The target was a bacterial polymerase nucleotidyl transferase domain-containing protein.

Target sequence: MTNKEEILFYLRQFKKEKKERYSILRVGVFGSVARDDMTAESDIDVVVELGKADLFYLIGIKQELEEALHRKVDIIRYRNNMNAFLKQRIDKEAVYV

Starting antibody Fv, with VH and VL each numbered sequentially: VH: QVQLVQSGAEVKKPGASVKVSCKASGYHSTSSNIHWVRQAPGQGLEWMGYISPSNGYAKYNEKFKGKATMTSDTSASTAYMELSSLRSDDTAVYYCARRSSNDLGFAYWGQGTTVTVSS VL: DIVMTQSPSTLSASVGDRVTITCKASQSIDDDLAWYQQKPGKAPKLLISDATKLQSGVPSRFSGSGSGTEFTLTISSLQPDDFATYFCQQDNFLSFTFGQGTKLEIK

Co-folded model of the target and the binder:
């Protein structure tokens, strides 16, 4: 693995295949991946919007992405009422597929 | 602004090898892959593979496994493609290309390197 | 691999004409399609990504449509600068196959 281009391509395929299983409305990256400054040790920050709020969906998505990308994935569910600084960062930086 | 500048034209004999370079200049990310595309005279475009500068990982079109070797030197912002055991049907223009961060498709292209293999 | 087939191979048209170029994929590629313009001796230029997304600096007379297996590039009113060869490309991580090209010639 894995640079930004590879991560985004995998997320695009993941969304297509798993949209129904996990009720995915949107999926993207933010943080160092989105800024093109990730290192070999960087975690992958993933943001999702789900049609159904389900913790097991978040866990399932995280596990599948970590297995495929061979990197730790920090997954965040986007919400209008989330932490304001995090929301602003995601709104500014996120790259959705 | 991003530019990809390739090494100059090469004339080779059958059986030789050639190494084409592609240097990125201006703003760019070492996290983006450098793709290689060939175009034989009067022919269409053919994707050959890519090299990931961040970790040296290369992915090849199966047709070119064993023919092409793709490497990079991150400190020089340069990708390389070496073609081995050249034959006359390896005569082509070879391009390097990059995708944009947000869109599909190769948004940035090198000027092309003509490799001519003649007996 | 996914085979991309373009039609026609050659198209003759006049300035001001509306032209369409078709690209068919051997299996569904959703909207993972790009269109390029190439002039002799030059590198290809990306016109359209994601089947329909016009790239910055590309004139609005160019448009893309389609999804799945059939895609169309349309030039609504042909200009002298548009005589070139056009390629489609399926553009996903594992399969970057180009169509064979459509040469657009002045009539």
């Amino acid at each position: 693995m894995t640079n930004k281009e590879e991560i985004l391509f995998y997320l695009r395929q993941f969304k297509k295949e798993k949209k129904e299983r996990y009720s995915i409305l949107r999926v993207g990256v933010f943080g160092s991946v989105a800024r093109d400054d990730m290192t070999a040790e960087s975690d992958i920050d993933v943001v999702v919007e789900l049609g159904k709020a389900d913790l097991f969906y978040l866990i399932g998505i995280k596990q599948e992405l970590e297995e495929a990308l061979h990197r730790k994935v920090d997954i965040i569910r986007y919400r209008n009422n989330m932490n304001a600084f995090l929301k602003q960062r995601i709104d500014k930086e996120a790259v959705y597929v | 602004q991003v530019q990809l500048v390739q090494s100059g034209a090469e004339v080779k004999k059958p059986g030789a090898s050639v190494k084409v370079s592609c240097k990125a200049s201006g703003y760019h990310s070492t996290s983006s892959n450098i793709h290689w595309v060939r175009q034989a005279p009067g022919q269409g475009l053919e994707w050959m593979g890519y090299i990931s500068p961040s970790n040296g990982y290369a992915k090849y079109n199966e047709k070119f496994k064993g023919k092409a070797t793709m490497t990079s030197d991150t400190s020089a912002s340069t990708a390389y493609m070496e073609l081995s055991s050249l034959r006359s049907d390896d005569t082509a223009v070879y391009y390097c290309a990059r995708r944009s961060s947000n869109d599909l498709g190769f948004a940035y292209w090198g000027q092309g390197t003509t490799v001519t293999v003649s007996s | 691999d996914i085979v991309m087939t373009q039609s026609p191979s050659t198209l003759s048209a006049s300035v001001g004409d509306r032209v369409t170029i078709t690209c068919k994929a051997s299996q569904s590629i959703d909207d993972d399609l790009a269109w390029y313009q190439q002039k002799p001796g030059k590198a290809p230029k990306l016109l359209i990504s994601d089947a329909t997304k016009l790239q910055s600096g590309v004139p609005s007379r160019f448009s893309g449509s389609g999804s799945g297996t059939e895609f169309t590039l349309t030039i609504s009113s042909l200009q002298p600068d548009d005589f070139a060869t056009y390629f489609c490309q399926q553009d996903n991580f594992l399969s970057f196959t180009f169509g064979q090209g459509t040469k657009l010639e002045i009539k």

All structures and binding effects described here came from computation rather than experiment.

## Mutant 1: VH 32

S to Y at position 32 of VH, in CDR-H1, increased predicted affinity. The starting antibody could not be placed reliably on the target, whereas this mutant docked with its tyrosine against target E5. The ring probably supplied a contact surface that serine lacked. The mutant became the current lead.

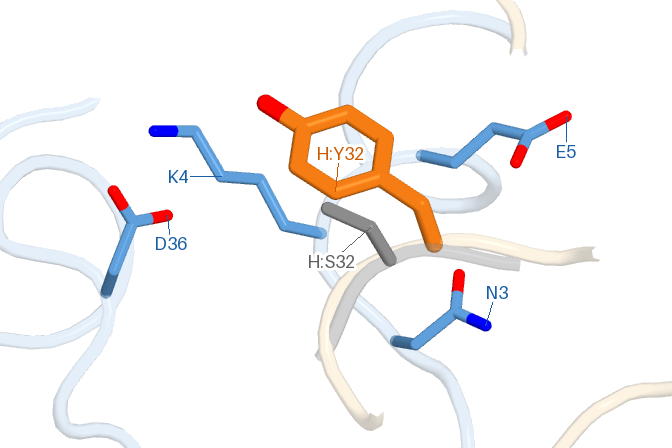
S to Y at VH position 32, with the old side chain in gray, the new one in orange, and target N3, K4, E5 and D36 in blue. Each close-up shows one of several predicted models, with close polar atoms joined by dashes; the text follows the consensus of the predictions, so the two can differ.

## Mutant 2: VL 32

D to Y at position 32 of VL, in CDR-L1, ranked lower than the current lead. The aspartate had formed salt bridges with target R12 and K16. Tyrosine lay against both and hydrogen-bonded to Q13 on the same helix, while VH S52 lost its bond to target N3. The new contacts apparently did not repay those losses.

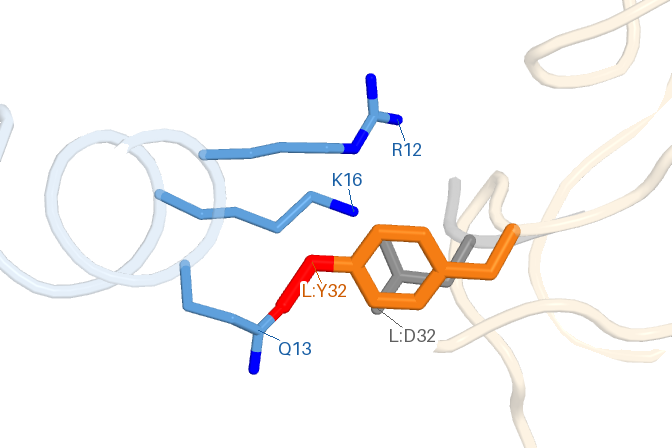
D to Y at VL position 32, with target R12, Q13 and K16.

## Mutant 3: VH 104

With L to F at position 104 of VH, in CDR-H3, the antibody was predicted to bind far more tightly. Leucine had rested against target R12 alone; phenylalanine also reached L8 and V97, suggesting that it filled a hydrophobic patch. VH Y32 moved from target E5 to hydrogen-bond with D36. There were apparent costs: VH S52 lost its bond to target N3, and VH R99 gave up a salt bridge with target E5 and sat near the similarly charged R12. This mutant became the current lead.

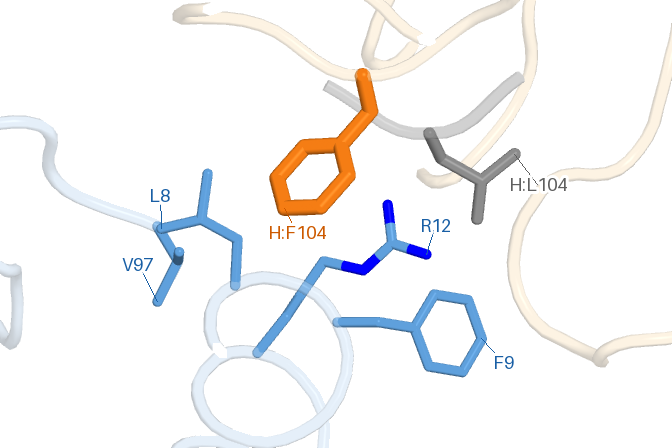
L to F at VH position 104, with target L8, F9, R12 and V97.

## Mutant 4: VH 35

H to Y at position 35 of VH, in CDR-H1, sharply decreased predicted affinity. Tyrosine kept the histidine's hydrogen bond to target E5 and added packing there. However, VH S31 lost its backbone bond with target K4, and VH Y32 left target D36. The larger ring may have displaced the loop.

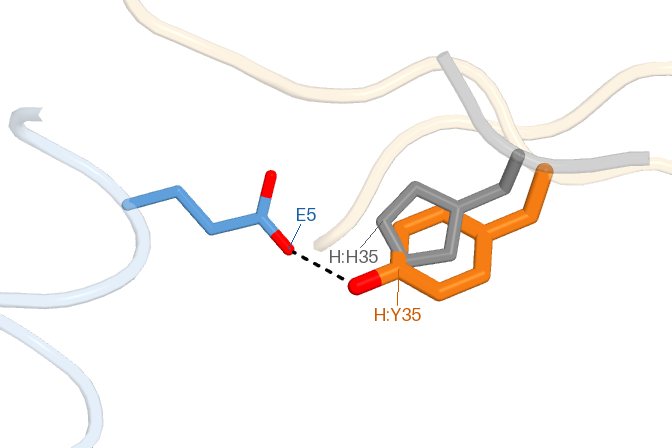
H to Y at VH position 35, with target E5.

## Mutant 5: VH 50

Y to G at position 50 of VH, in CDR-H2, ranked far lower. Tyrosine had only grazed target E6, yet without it no reliable binding mode emerged. That contact could hardly explain the drop; perhaps the ring supported the neighbouring loops.

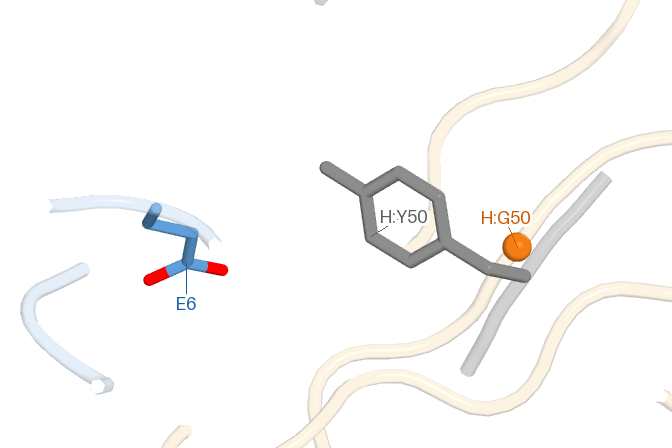
Y to G at VH position 50, with target E6.

## Mutant 6: VL 30

D to Y at position 30 of VL, in CDR-L1, left predicted affinity essentially unchanged. Tyrosine still leaned on target K16 but could not keep the salt bridge, and the backbone hydrogen bond between VH S101 and target K4 disappeared. This charge seemed dispensable, but the substitution was not carried forward.

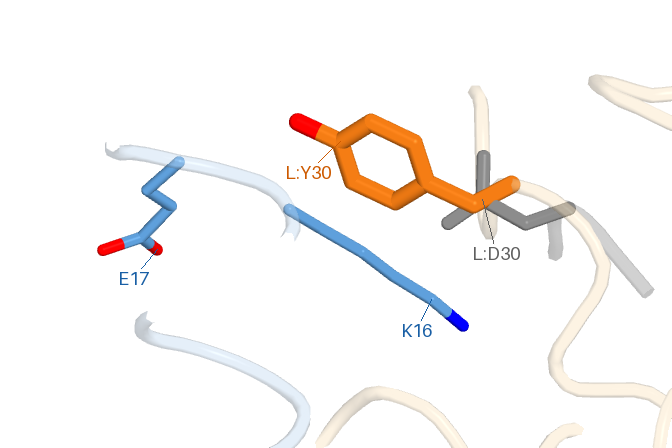
D to Y at VL position 30, with target K16 and E17.

## Mutant 7: VL 32

The mutant with D to P at position 32 of VL was predicted to bind much more weakly. Proline still touched target R12, but both salt bridges went, as did the one from VL D30 to target K16. Its constrained backbone may have reshaped the loop. Recovering the bridge between VH R99 and target E5 did not compensate.

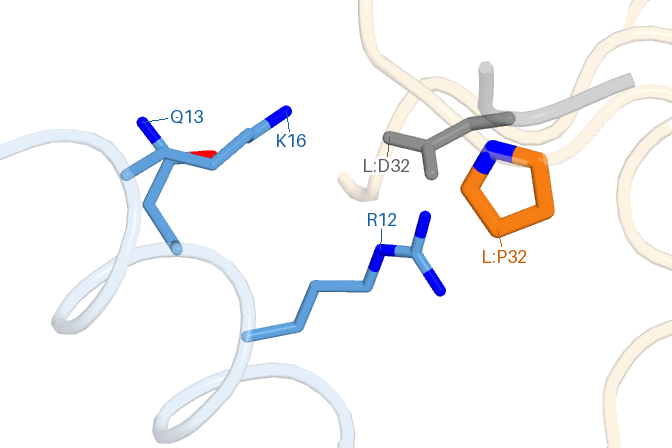
D to P at VL position 32, with target R12, Q13 and K16.

## Mutant 8: VH 33

N to S at position 33 of VH, in CDR-H1, greatly decreased predicted affinity. Asparagine had hydrogen-bonded to target N3 and E6 and made a backbone bond with E5. Serine bonded only to E5, presumably being too short to span that network. The bonds from VH S54 to target M1 and VH S101 to target K4 also went.

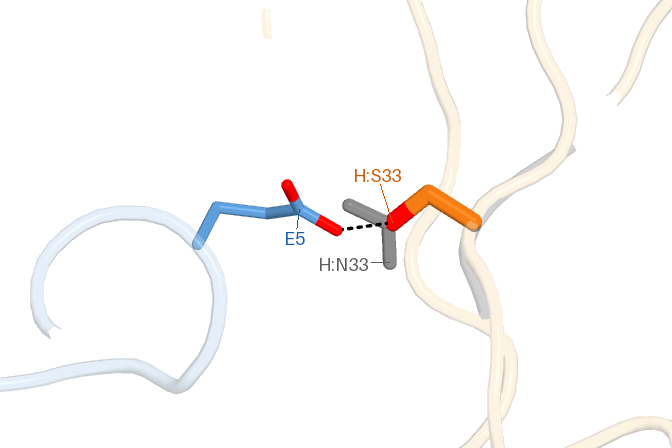
N to S at VH position 33, with target E5 and the previous antibody superposed on the new pose.

## Mutant 9: VL 32

D to W at position 32 of VL ranked about level with the current lead, which stayed in place. Tryptophan gave up both salt bridges but spread across target R12, Q13 and K16, while target F9 exchanged its contact with VL L94 for VH R99 and F104. A broad aromatic face can pair well with arginine and lysine, which may have offset the missing charge better than the smaller tyrosine did.

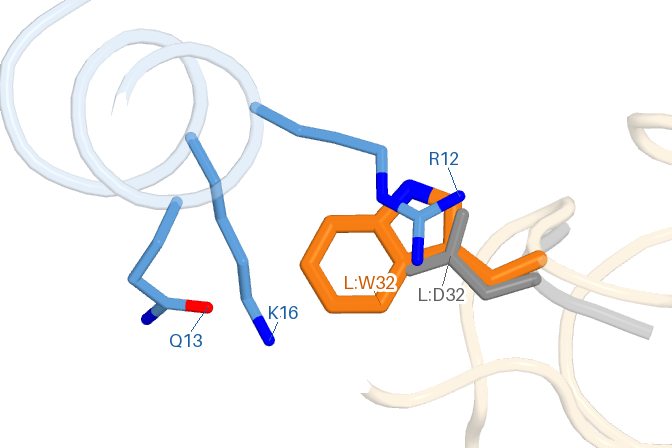
D to W at VL position 32, with target R12, Q13 and K16.

## Mutant 10: VL 91

After D to N at position 91 of VL, in CDR-L3, predicted affinity decreased. Aspartate had held target R12 through a salt bridge and a backbone hydrogen bond; asparagine merely brushed target F9. Their similar size pointed to charge as the cause, although CDR-H1 also rearranged its contacts with target K4 and D36.

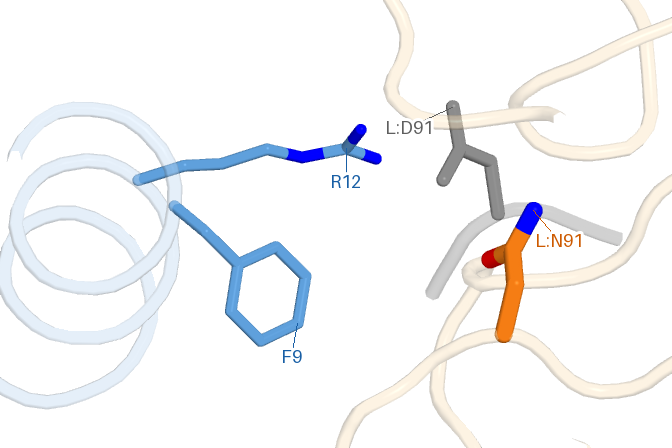
D to N at VL position 91, with target F9 and R12.

## Mutant 11: VL 91

D to A at position 91 of VL ranked far below the current lead. Alanine likewise released target R12 and only skimmed F9, and VH Y32 lost target D36. A new salt bridge from VL D31 to R12 did not rescue the mutant, suggesting that the placement of the acid mattered.

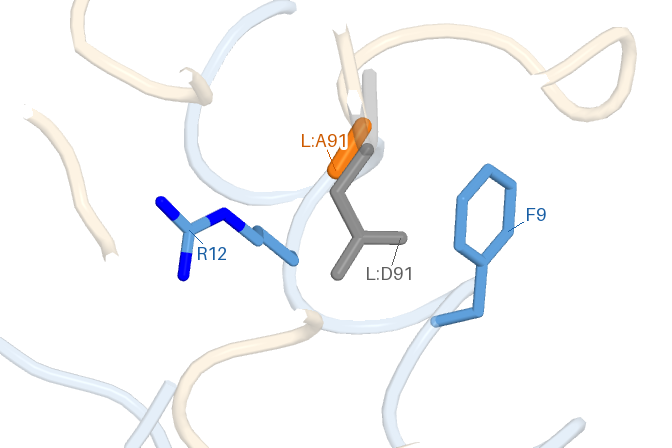
D to A at VL position 91, with target F9 and R12.

## Mutant 12: VL 32

D to L at position 32 of VL brought a large decrease in predicted affinity. Leucine stayed against target R12 but lost the salt bridges to R12 and K16, with no changes elsewhere. Like proline, it offered neither a charge nor an aromatic face reaching K16, which plausibly explained the loss.

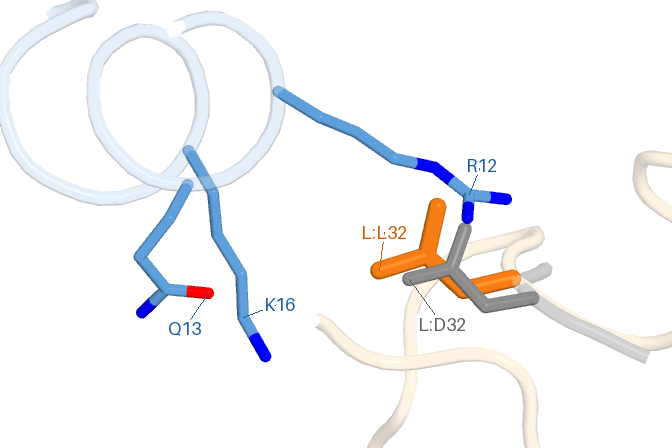
D to L at VL position 32, with target R12, Q13 and K16.

## Mutant 13: VH 55

With N to F at position 55 of VH, in CDR-H2, the antibody was predicted to bind far more weakly. Asparagine had scarcely reached target M1, whereas phenylalanine covered M1, T2 and N3. New hydrogen bonds formed to target E5 and E6, but VH S31 lost its backbone bond with target K4 and VH Y32 released target D36. The added bulk seemed to disturb the fit of CDR-H1.

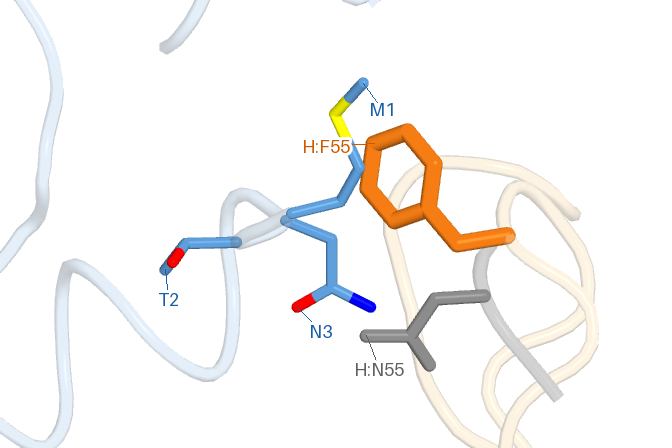
N to F at VH position 55, with target M1, T2 and N3.

## Mutant 14: VH 104

F to M at position 104 of VH ranked much lower. Like the original leucine, methionine contacted target R12 but missed L8 and V97. VH Y32 and S54 also lost their bonds to target D36 and M1. Hydrophobicity alone appeared insufficient without the ring's shape.

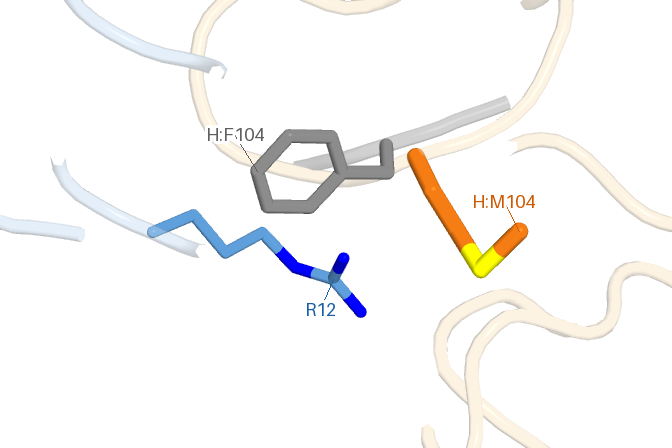
F to M at VH position 104, with target R12 and the previous antibody superposed on the new pose.

## Mutant 15: VL 93

F to Q at position 93 of VL, in CDR-L3, increased predicted affinity. Both side chains made only glancing contact with target F9, so local contacts did not explain the gain. A new hydrogen bond from VH N102 to target K4 may have contributed. This mutant became the current lead.

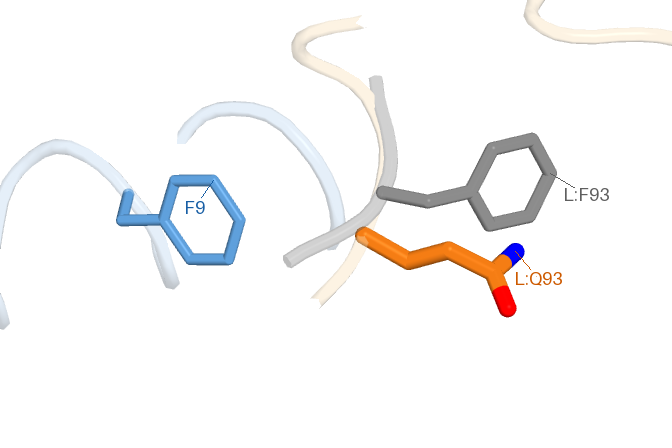
F to Q at VL position 93, with target F9.

## What the predictions favored

Mutant 15 was the best overall, combining VH Y32, VH F104 and VL Q93. It ranked far higher than the start and had a confidently modelled interface.

Final sequence: VH: QVQLVQSGAEVKKPGASVKVSCKASGYHSTSYNIHWVRQAPGQGLEWMGYISPSNGYAKYNEKFKGKATMTSDTSASTAYMELSSLRSDDTAVYYCARRSSNDFGFAYWGQGTTVTVSS VL: DIVMTQSPSTLSASVGDRVTITCKASQSIDDDLAWYQQKPGKAPKLLISDATKLQSGVPSRFSGSGSGTEFTLTISSLQPDDFATYFCQQDNQLSFTFGQGTKLEIK

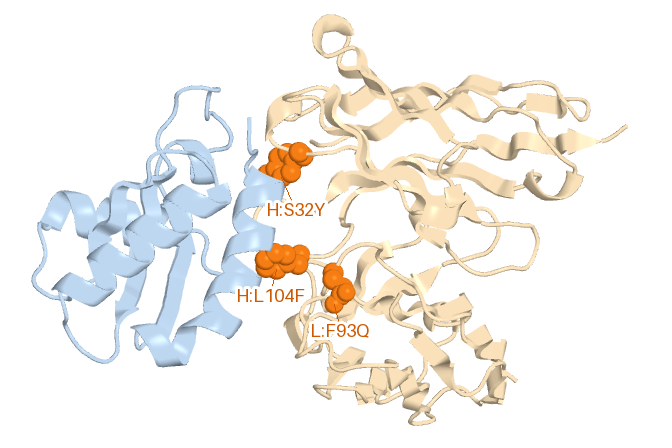
The whole final complex, with the target in pale blue, the antibody in pale orange, and side chains differing from the start as orange spheres.

In VH, the predictions favored phenylalanine at 104 against target L8, R12 and V97, and tyrosine at 32 against target K4 and D36. Compact polar residues, VH S31, N33 and H35, supplied hydrogen bonds along target N3 to E6.

In VL, they favored acids facing target R12 and K16, especially D91 and D32, supported by D30, D31 and D50. Of the replacements tried at VL 32, only tryptophan matched aspartate. VL 30 tolerated tyrosine, and VL 93 preferred glutamine to phenylalanine.

The predictions argued against neutralizing VL 91, putting leucine or proline at VL 32, shortening VH 33, removing the rings at VH 50 or 104, and adding bulk at VH 35 or 55, where extra contact came with a rearranged CDR-H1 network.